# A nanobody against a Thermococcaceae methyltransferase

The target was a methyltransferase from Thermococcaceae, possibly a single domain of it.

Target sequence: MKLVEEVKSLCKRLGEDNLVEAIDRFMLLNQGLEKTRGEHFAKAGIYGFLEGILTTLRIRHEDHKIEELLIRVKEAREKEEIFLRKARPPISE

Starting nanobody, numbered sequentially along the chain: EVQLVESGGGLVQTGDSLRLSCAASGSNIGIHTMAWFRQAPGKQRELVARVSISGSTEYADFAKVRFTISRDTAKQTVYLQMSSLRPEDTAVYYCAVNEDLTLYWGQGTQVTVSS

The two are predicted to dock like this:
Amino acid sequence: MKLVEEVKSLCKRLGEDNLVEAIDRFMLLNQGLEKTRGEHFAKAGIYGFLEGILTTLRIRHEDHKIEELLIRVKEAREKEEIFLRKARPPISE
Amino acid sequence: EVQLVESGGGLVQTGDSLRLSCAASGSNIGIHTMAWFRQAPGKQRELVARVSISGSTEYADFAKVRFTISRDTAKQTVYLQMSSLRPEDTAVYYCAVNEDLTLYWGQGTQVTVSS
């Protein structure tokens, strides 16, 4: 997944190896979630996790790629959440 | 192909207002995040403002009070209204669109604020 690799590359460049490892662990966990909750739900989780990683980098570092990647990740997450909302049936209680 | 053309930059004095425009083609800006960045000499490019596909806005701290991002989807144009300009705002201003998880950039427009 292009955004995951770009965020990992940024973490590596900034010396944040523990964050790279955290991303790899999350991706393994998220594979199981895709099977149980579907592709769009799993993608929203990935983008939410990456947003958290980038926010951590923003606190620790000054690098222009952080804000550029945040724009891309936030929009990707928003699009998945819009899809999930449209795929839900209307009120069903 | 996505193309962005910024305009409206120039030389102004401290305290002036200026409106930047960014005309987009090859993309429907109503369904993508649009942003303004700026780059001053010797500095890294920095976010000024963004508007999400839902219309939510976010501003850098230096811009929160003085700048407003907006878009006109009928004209496929995004704007940056700048007020109370200061010499520190001197920079090349870039428009960006996020399409297919890729940022596309305009060529930039120079804003120079004299004291």
């Amino acid at each position: 997944m292009k955004l995951v690799e770009e965020v990992k590359s940024l973490c590596k460049r900034l010396g944040e190896d523990n964050l790279v490892e955290a991303i790899d662990r999350f991706m393994l966990l998220n594979q199981g979630l895709e099977k149980t909750r579907g592709e769009h739900f799993a993608k929203a989780g990935i983008y939410g996790f990456l947003e958290g990683i980038l926010t951590t980098l923003r606190i620790r570092h000054e690098d222009h790629k952080i804000e550029e990647l945040l724009i891309r990740v936030k929009e990707a997450r928003e699009k998945e959440e819009i899809f999930l909302r449209k795929a839900r049936p209307p009120i069903s209680e | 192909e996505v193309q962005l053309v910024e305009s409206g930059g120039g030389l102004v004095q401290t305290g002036d207002s200026l409106r930047l425009s960014c005309a987009a083609s090859g993309s429907n800006i109503g369904i993508h995040t649009m942003a303004w960045f700026r780059q001053a000499p010797g500095k890294q490019r920095e976010l000024v403002a963004r508007v999400s596909i839902s219309g939510s806005t976010e501003y850098a701290d230096f811009a929160k009070v003085r700048f407003t991002i907006s878009r006109d989807t009928a004209k496929q144009t995004v704007y940056l209204q700048m007020s109370s300009l200061r010499p520190e705002d001197t920079a090349v201003y870039y428009c960006a669109v996020n399409e297919d998880l890729t940022l596309y950039w305009g060529q930039g427009t120079q804003v120079t604020v004299s004291s």

All structures and binding effects described here were predicted by computation, and none was measured.

## The CDR3 and CDR1 loops

Leu103Tyr left the binder's predicted hold on the target far looser than that of the starting design, which remained the template (the best design so far). In CDR3, Leu103 had rested against the target's Glu68 and Arg72, and with tyrosine no reliable complex could be modelled. The ring may have been too bulky for this spot.

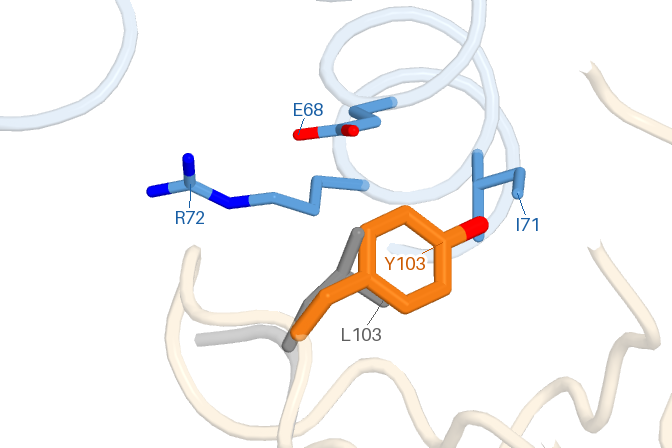
Leu103Tyr overlaid on the earlier pose, with the old side chain in gray, the new one in orange and the target's Glu68, Ile71 and Arg72 in blue. Dashes in these pictures mark polar contacts in a single prediction; only those that persist from model to model count as bonds in the text.

His32Asn produced tighter predicted binding, and this mutant became the template. In CDR1, His32 had hydrogen-bonded to the target's Lys79, whereas the smaller asparagine only grazed Lys79 and Glu75. That bond was evidently dispensable, although the contacts did not explain the gain.

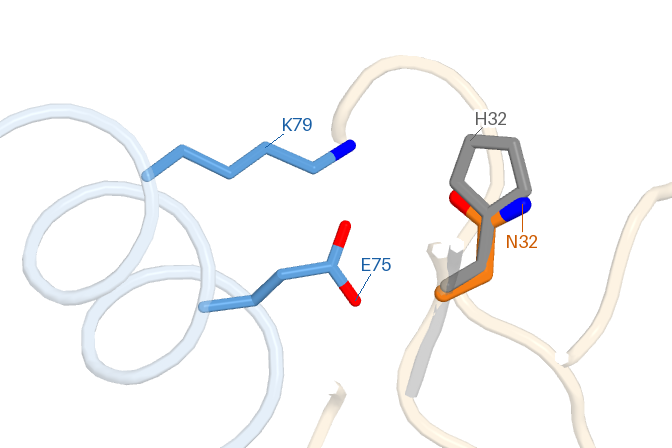
His32Asn beside the target's Glu75 and Lys79.

Leu101Asp likely made the nanobody a tighter binder, and it too was carried forward. Like leucine, the aspartate in CDR3 lay against the target's Leu3 and made a backbone hydrogen bond to Arg72, but it added a salt bridge to that arginine. The charge pair probably outweighed the loss of packing on the target's Ala76 and of the backbone bond from the binder's Ile31 to Lys79.

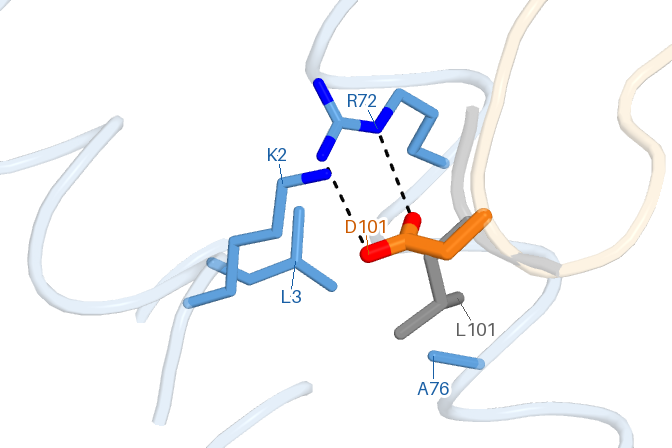
Leu101Asp with the target's Lys2, Leu3, Arg72 and Ala76.

## Across the three loops

The predicted effect of Thr33Gly/Ser54Lys/Asp101Trp on binding was a large reduction from the template, with no dependable pose. The replacements removed side chains that had bonded to the target's Glu75, Glu78 and Arg72, respectively. This mutant alone could not show which loss mattered most.

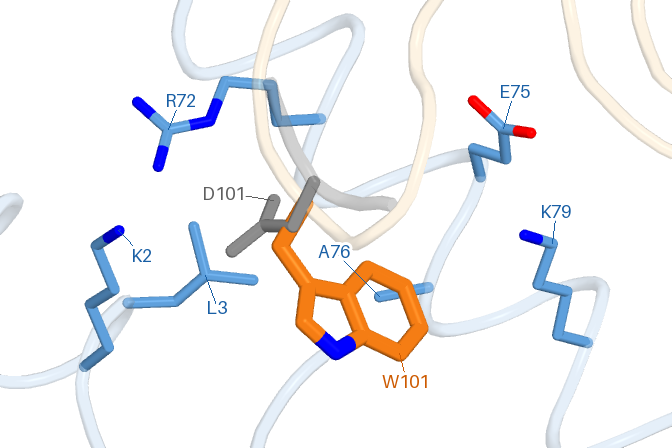
Asp101Trp among the target's Leu3, Arg72, Glu75 and Lys79.

Asn32Ser/Ser52His/Glu58Gln left the modelled grip about as it was, and the template was retained. Ser32 still brushed the target's Glu75. In CDR2, His52 gained packing on the target's Lys74, while Gln58 gave up the glutamate's salt bridges to Arg58 and Lys74. Elsewhere, the binder's Arg45 met His64, and its Ser54 lost a backbone bond to Glu78. Gains and losses may have cancelled.

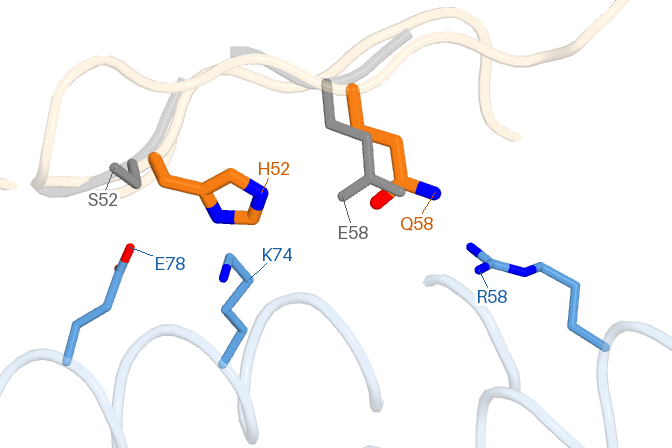
Ser52His and Glu58Gln near the target's Arg58, Lys74 and Glu78.

Asn28Ile gave much weaker computed binding than the template. Neither residue at this CDR1 position touched the target steadily. Yet the binder's Thr33 lost its backbone bond to Glu75, and its Ile53 came away from Glu75 and Glu78, although Asn32 settled against Glu75. The branched, nonpolar side chain may have acted indirectly by reshaping the loop.

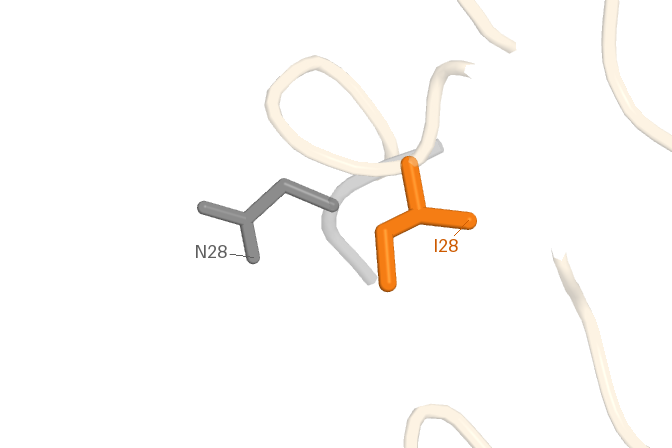
Asn28Ile, with no target residue near enough to be drawn.

Ile31Gly/Ser54Thr/Glu99Gln likely made a tighter binder, which became the new template. Position 31 still only skimmed the target's Lys79, and position 99 still had no lasting contact. Thr54 kept a side-chain hydrogen bond to the target's Glu78 but lacked serine's backbone bond, and the binder's Asp101 now lay near the like-charged Glu6. These contacts did not account for the improvement, and no single replacement could be credited.

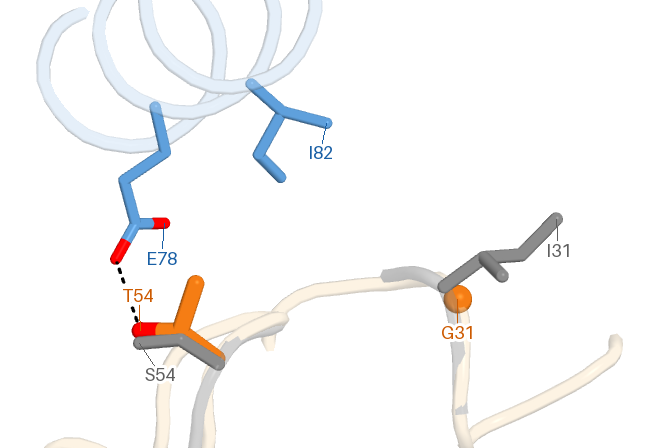
Ile31Gly and Ser54Thr, shown with the target's Glu78 and Ile82.

## CDR3 beside the target's Arg72

The effect of Asp101Gly, judged against this template, was a reduction in predicted binding. Glycine preserved the backbone bond to the target's Arg72 but lost the salt bridge and the packing on Leu3. Relief from the nearby negative charge of Glu6 apparently did not compensate.

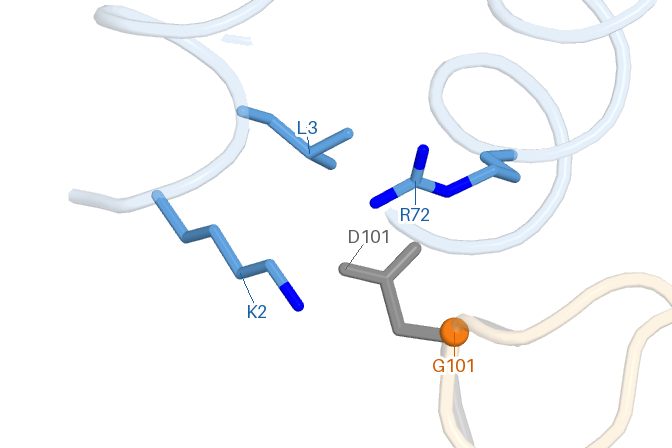
Asp101Gly facing the target's Lys2, Leu3 and Arg72.

Asp101Glu loosened the predicted hold relative to the template. Glutamate retained the negative charge, the contact with the target's Leu3 and the backbone bond to Arg72, and the binder's Thr33 gained packing on Glu75. The salt bridge disappeared, however, suggesting that the extra methylene carried the carboxylate out of position.

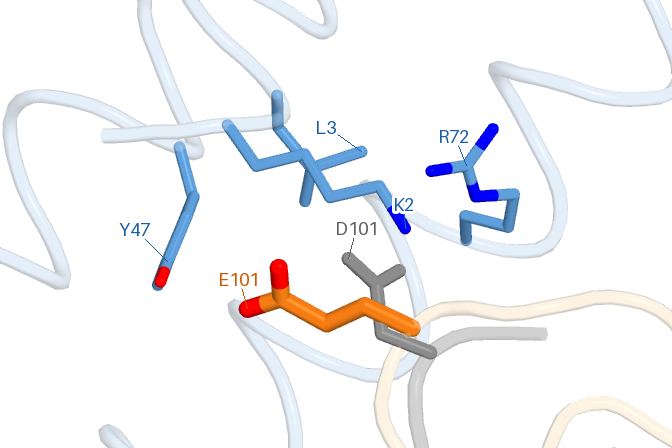
Asp101Glu with the target's Lys2, Leu3, Tyr47 and Arg72.

## The loops along the target's Ile71 to Glu75

Asn32Asp/Thr33Tyr/Asp101Ile produced far weaker predicted binding than the template, and its placement on the target was uncertain. Asp32 could have put a negative charge near the target's Glu75, Tyr33 could have crowded the site where threonine met Ile71 and Glu75, and Ile101 could not pair with Arg72. Their contributions could not be separated.

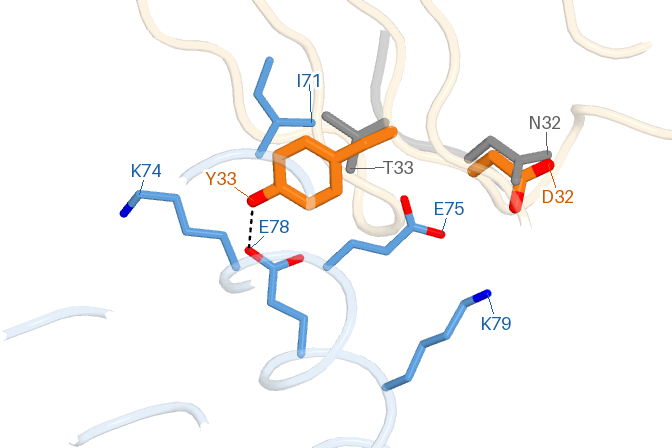
Asn32Asp and Thr33Tyr near the target's Ile71, Lys74, Glu75 and Lys79.

Arg50Gln likely made the nanobody a much looser binder than the template, and no convincing complex emerged. In CDR2, Arg50 had lain against the target's Lys74 despite their shared positive charge. Removing that apparent repulsion did not help, perhaps because the long arginine supplied packing or supported neighbouring binder residues.

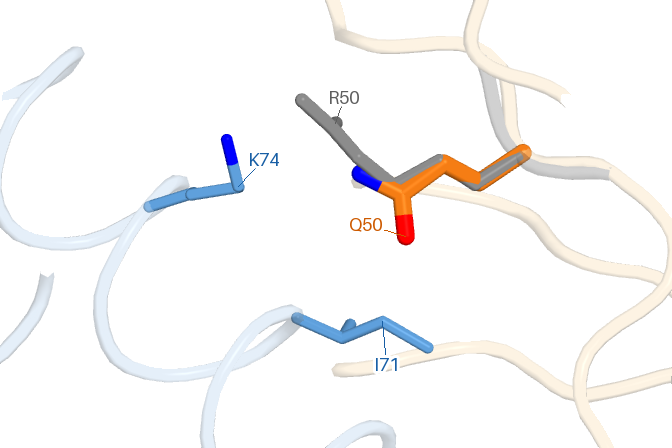
Arg50Gln overlaid on the earlier pose, beside the target's Ile71 and Lys74.

The computed effect of Asp101Tyr was a steep fall in binding from the template. Tyrosine touched the target's Leu3 and Ala76 and kept the backbone bond to Arg72, much as leucine had, but formed no salt bridge. Since it fared worse than glycine, its bulk probably imposed a further cost.

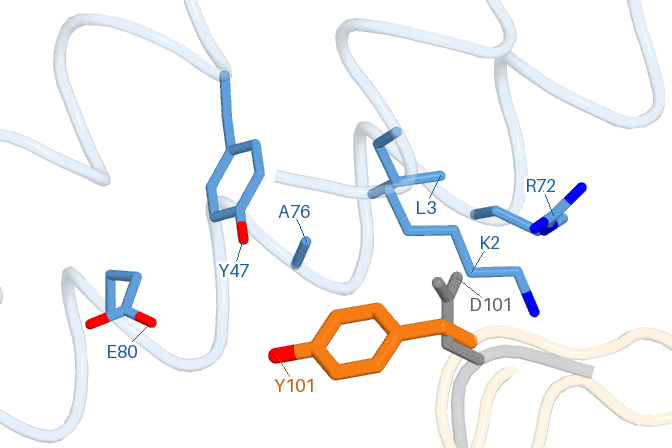
Asp101Tyr among the target's Leu3, Tyr47, Arg72, Ala76 and Glu80.

Asn98Thr left the predicted hold far looser than the template's. In CDR3, Asn98 had nestled against the target's Ile71, Arg72 and Glu75, hydrogen-bonding to the last. Threonine kept the contacts with Glu75 but lost the others, so the hydrogen bond alone seemed insufficient without asparagine's shape and reach.

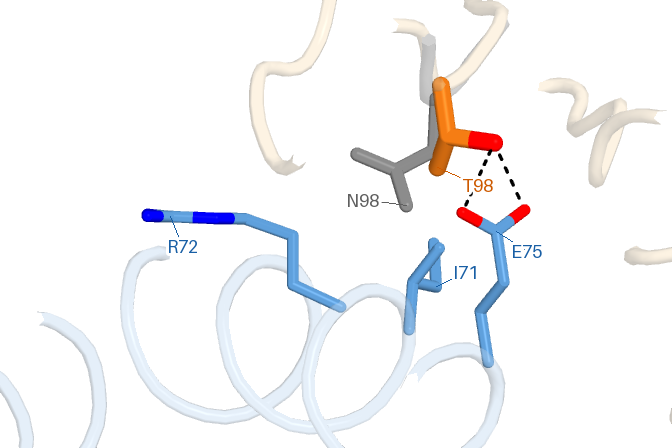
Asn98Thr facing the target's Ile71, Arg72 and Glu75.

Thr33Gly on its own yielded much weaker modelled binding than the template. The backbone bond from this CDR1 position to the target's Glu75 survived, but the hydroxyl's bond and the packing on Ile71 were gone. The binder's Asn98 also left Ile71, suggesting that threonine helped organize the centre of the interface. This replacement could have been enough to explain the earlier triple mutant that contained it.

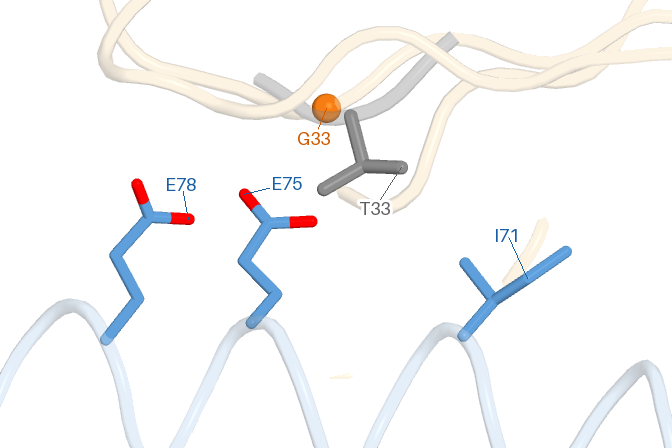
Thr33Gly with the target's Ile71, Glu75 and Glu78.

## CDR2 and CDR3 along the target's charged face

Arg50Trp/Glu58Gln/Asp101Ser likely made a far looser binder than the template, with no trustworthy pose. It removed the arginine that lay on the target's Lys74, along with the salt bridges to Arg58, Lys74 and Arg72. Glu58Gln had appeared in a neutral mutant, which cast suspicion on the other two replacements without isolating either.

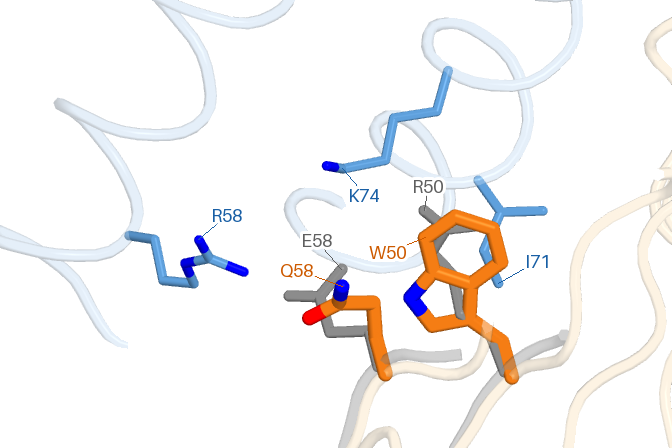
Arg50Trp and Glu58Gln overlaid on the earlier pose, near the target's Arg58, Ile71 and Lys74.

The effect of Leu103Asp was a large drop in predicted binding from the template, and again the complex could not be modelled with confidence. Aspartate might have paired with the target's Arg72, but it would also have faced Glu68 and surrendered leucine's nonpolar surface. Together with the tyrosine result, this suggested a need for a medium-sized aliphatic side chain.

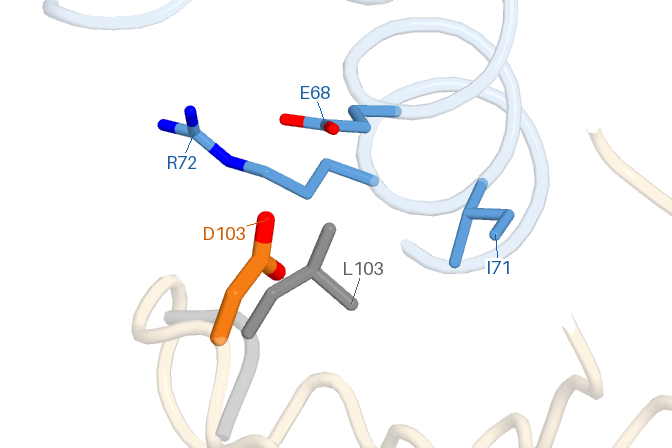
Leu103Asp overlaid on the earlier pose, with the target's Glu68, Ile71 and Arg72.

Ser52Arg greatly loosened the expected hold compared with the template. In CDR2, Ser52 had hydrogen-bonded to the target's Glu78, and arginine instead brought a positive charge close to Lys74. The binder's Phe37 also lost contact with Glu67, and its Asn98 with Ile71. Histidine had been tolerated here alongside other replacements, so arginine's charge and length were likelier causes than the loss of serine alone.

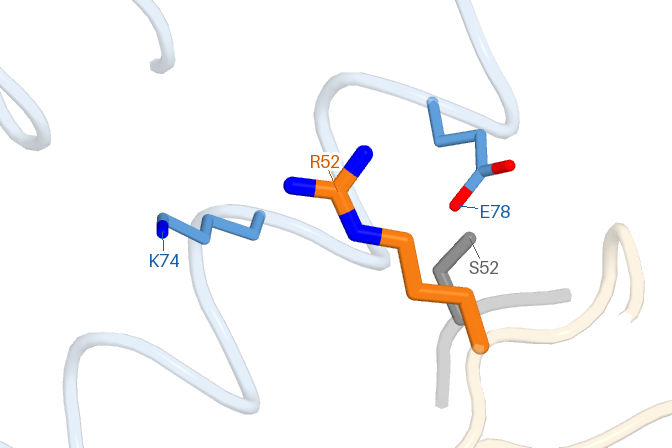
Ser52Arg near the target's Lys74 and Glu78.

## The whole interface

The best design carried Ile31Gly/His32Asn/Ser54Thr/Glu99Gln/Leu101Asp. It was predicted to bind far better than the starting nanobody, with a confidently modelled interface.

Final sequence: EVQLVESGGGLVQTGDSLRLSCAASGSNIGGNTMAWFRQAPGKQRELVARVSITGSTEYADFAKVRFTISRDTAKQTVYLQMSSLRPEDTAVYYCAVNQDDTLYWGQGTQVTVSS

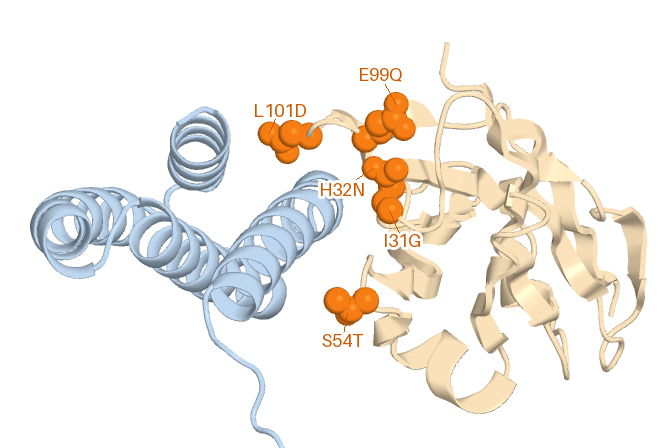
The final complex, with the target in pale blue, the binder in pale orange and the side chains that differ from the start as orange spheres.

The predictions favored a close fit to the target's helical face from Glu67 to Ile82. At its centre, they preferred the binder's compact, polar Thr33 and Asn98, which both covered the target's Ile71 and hydrogen-bonded to Glu75. The target's Arg72 was best served by a short acid at binder position 101 and a leucine at 103, and its Lys74 by the binder's Arg50, despite the like charge.

Around this core, the binder's Ser52 and Thr54 offered hydroxyls to the target's Glu78, its Glu58 paired with Arg58 and Lys74, and its Ile53 lay across Glu75, Glu78, Lys79 and Ile82. Framework residues Phe37, Gln44, Arg45, Leu47 and Trp105 covered the target's His64, Glu67 and Glu68, although neither they nor Ile53 were varied.

In the binder, the predictions argued against tyrosine at 101 or 103, aspartate at 103, a longer acid or glycine at 101, glycine at 33, glutamine at 50, arginine at 52 and threonine at 98. They also favored keeping Asn28, which seemed to matter without touching the target steadily.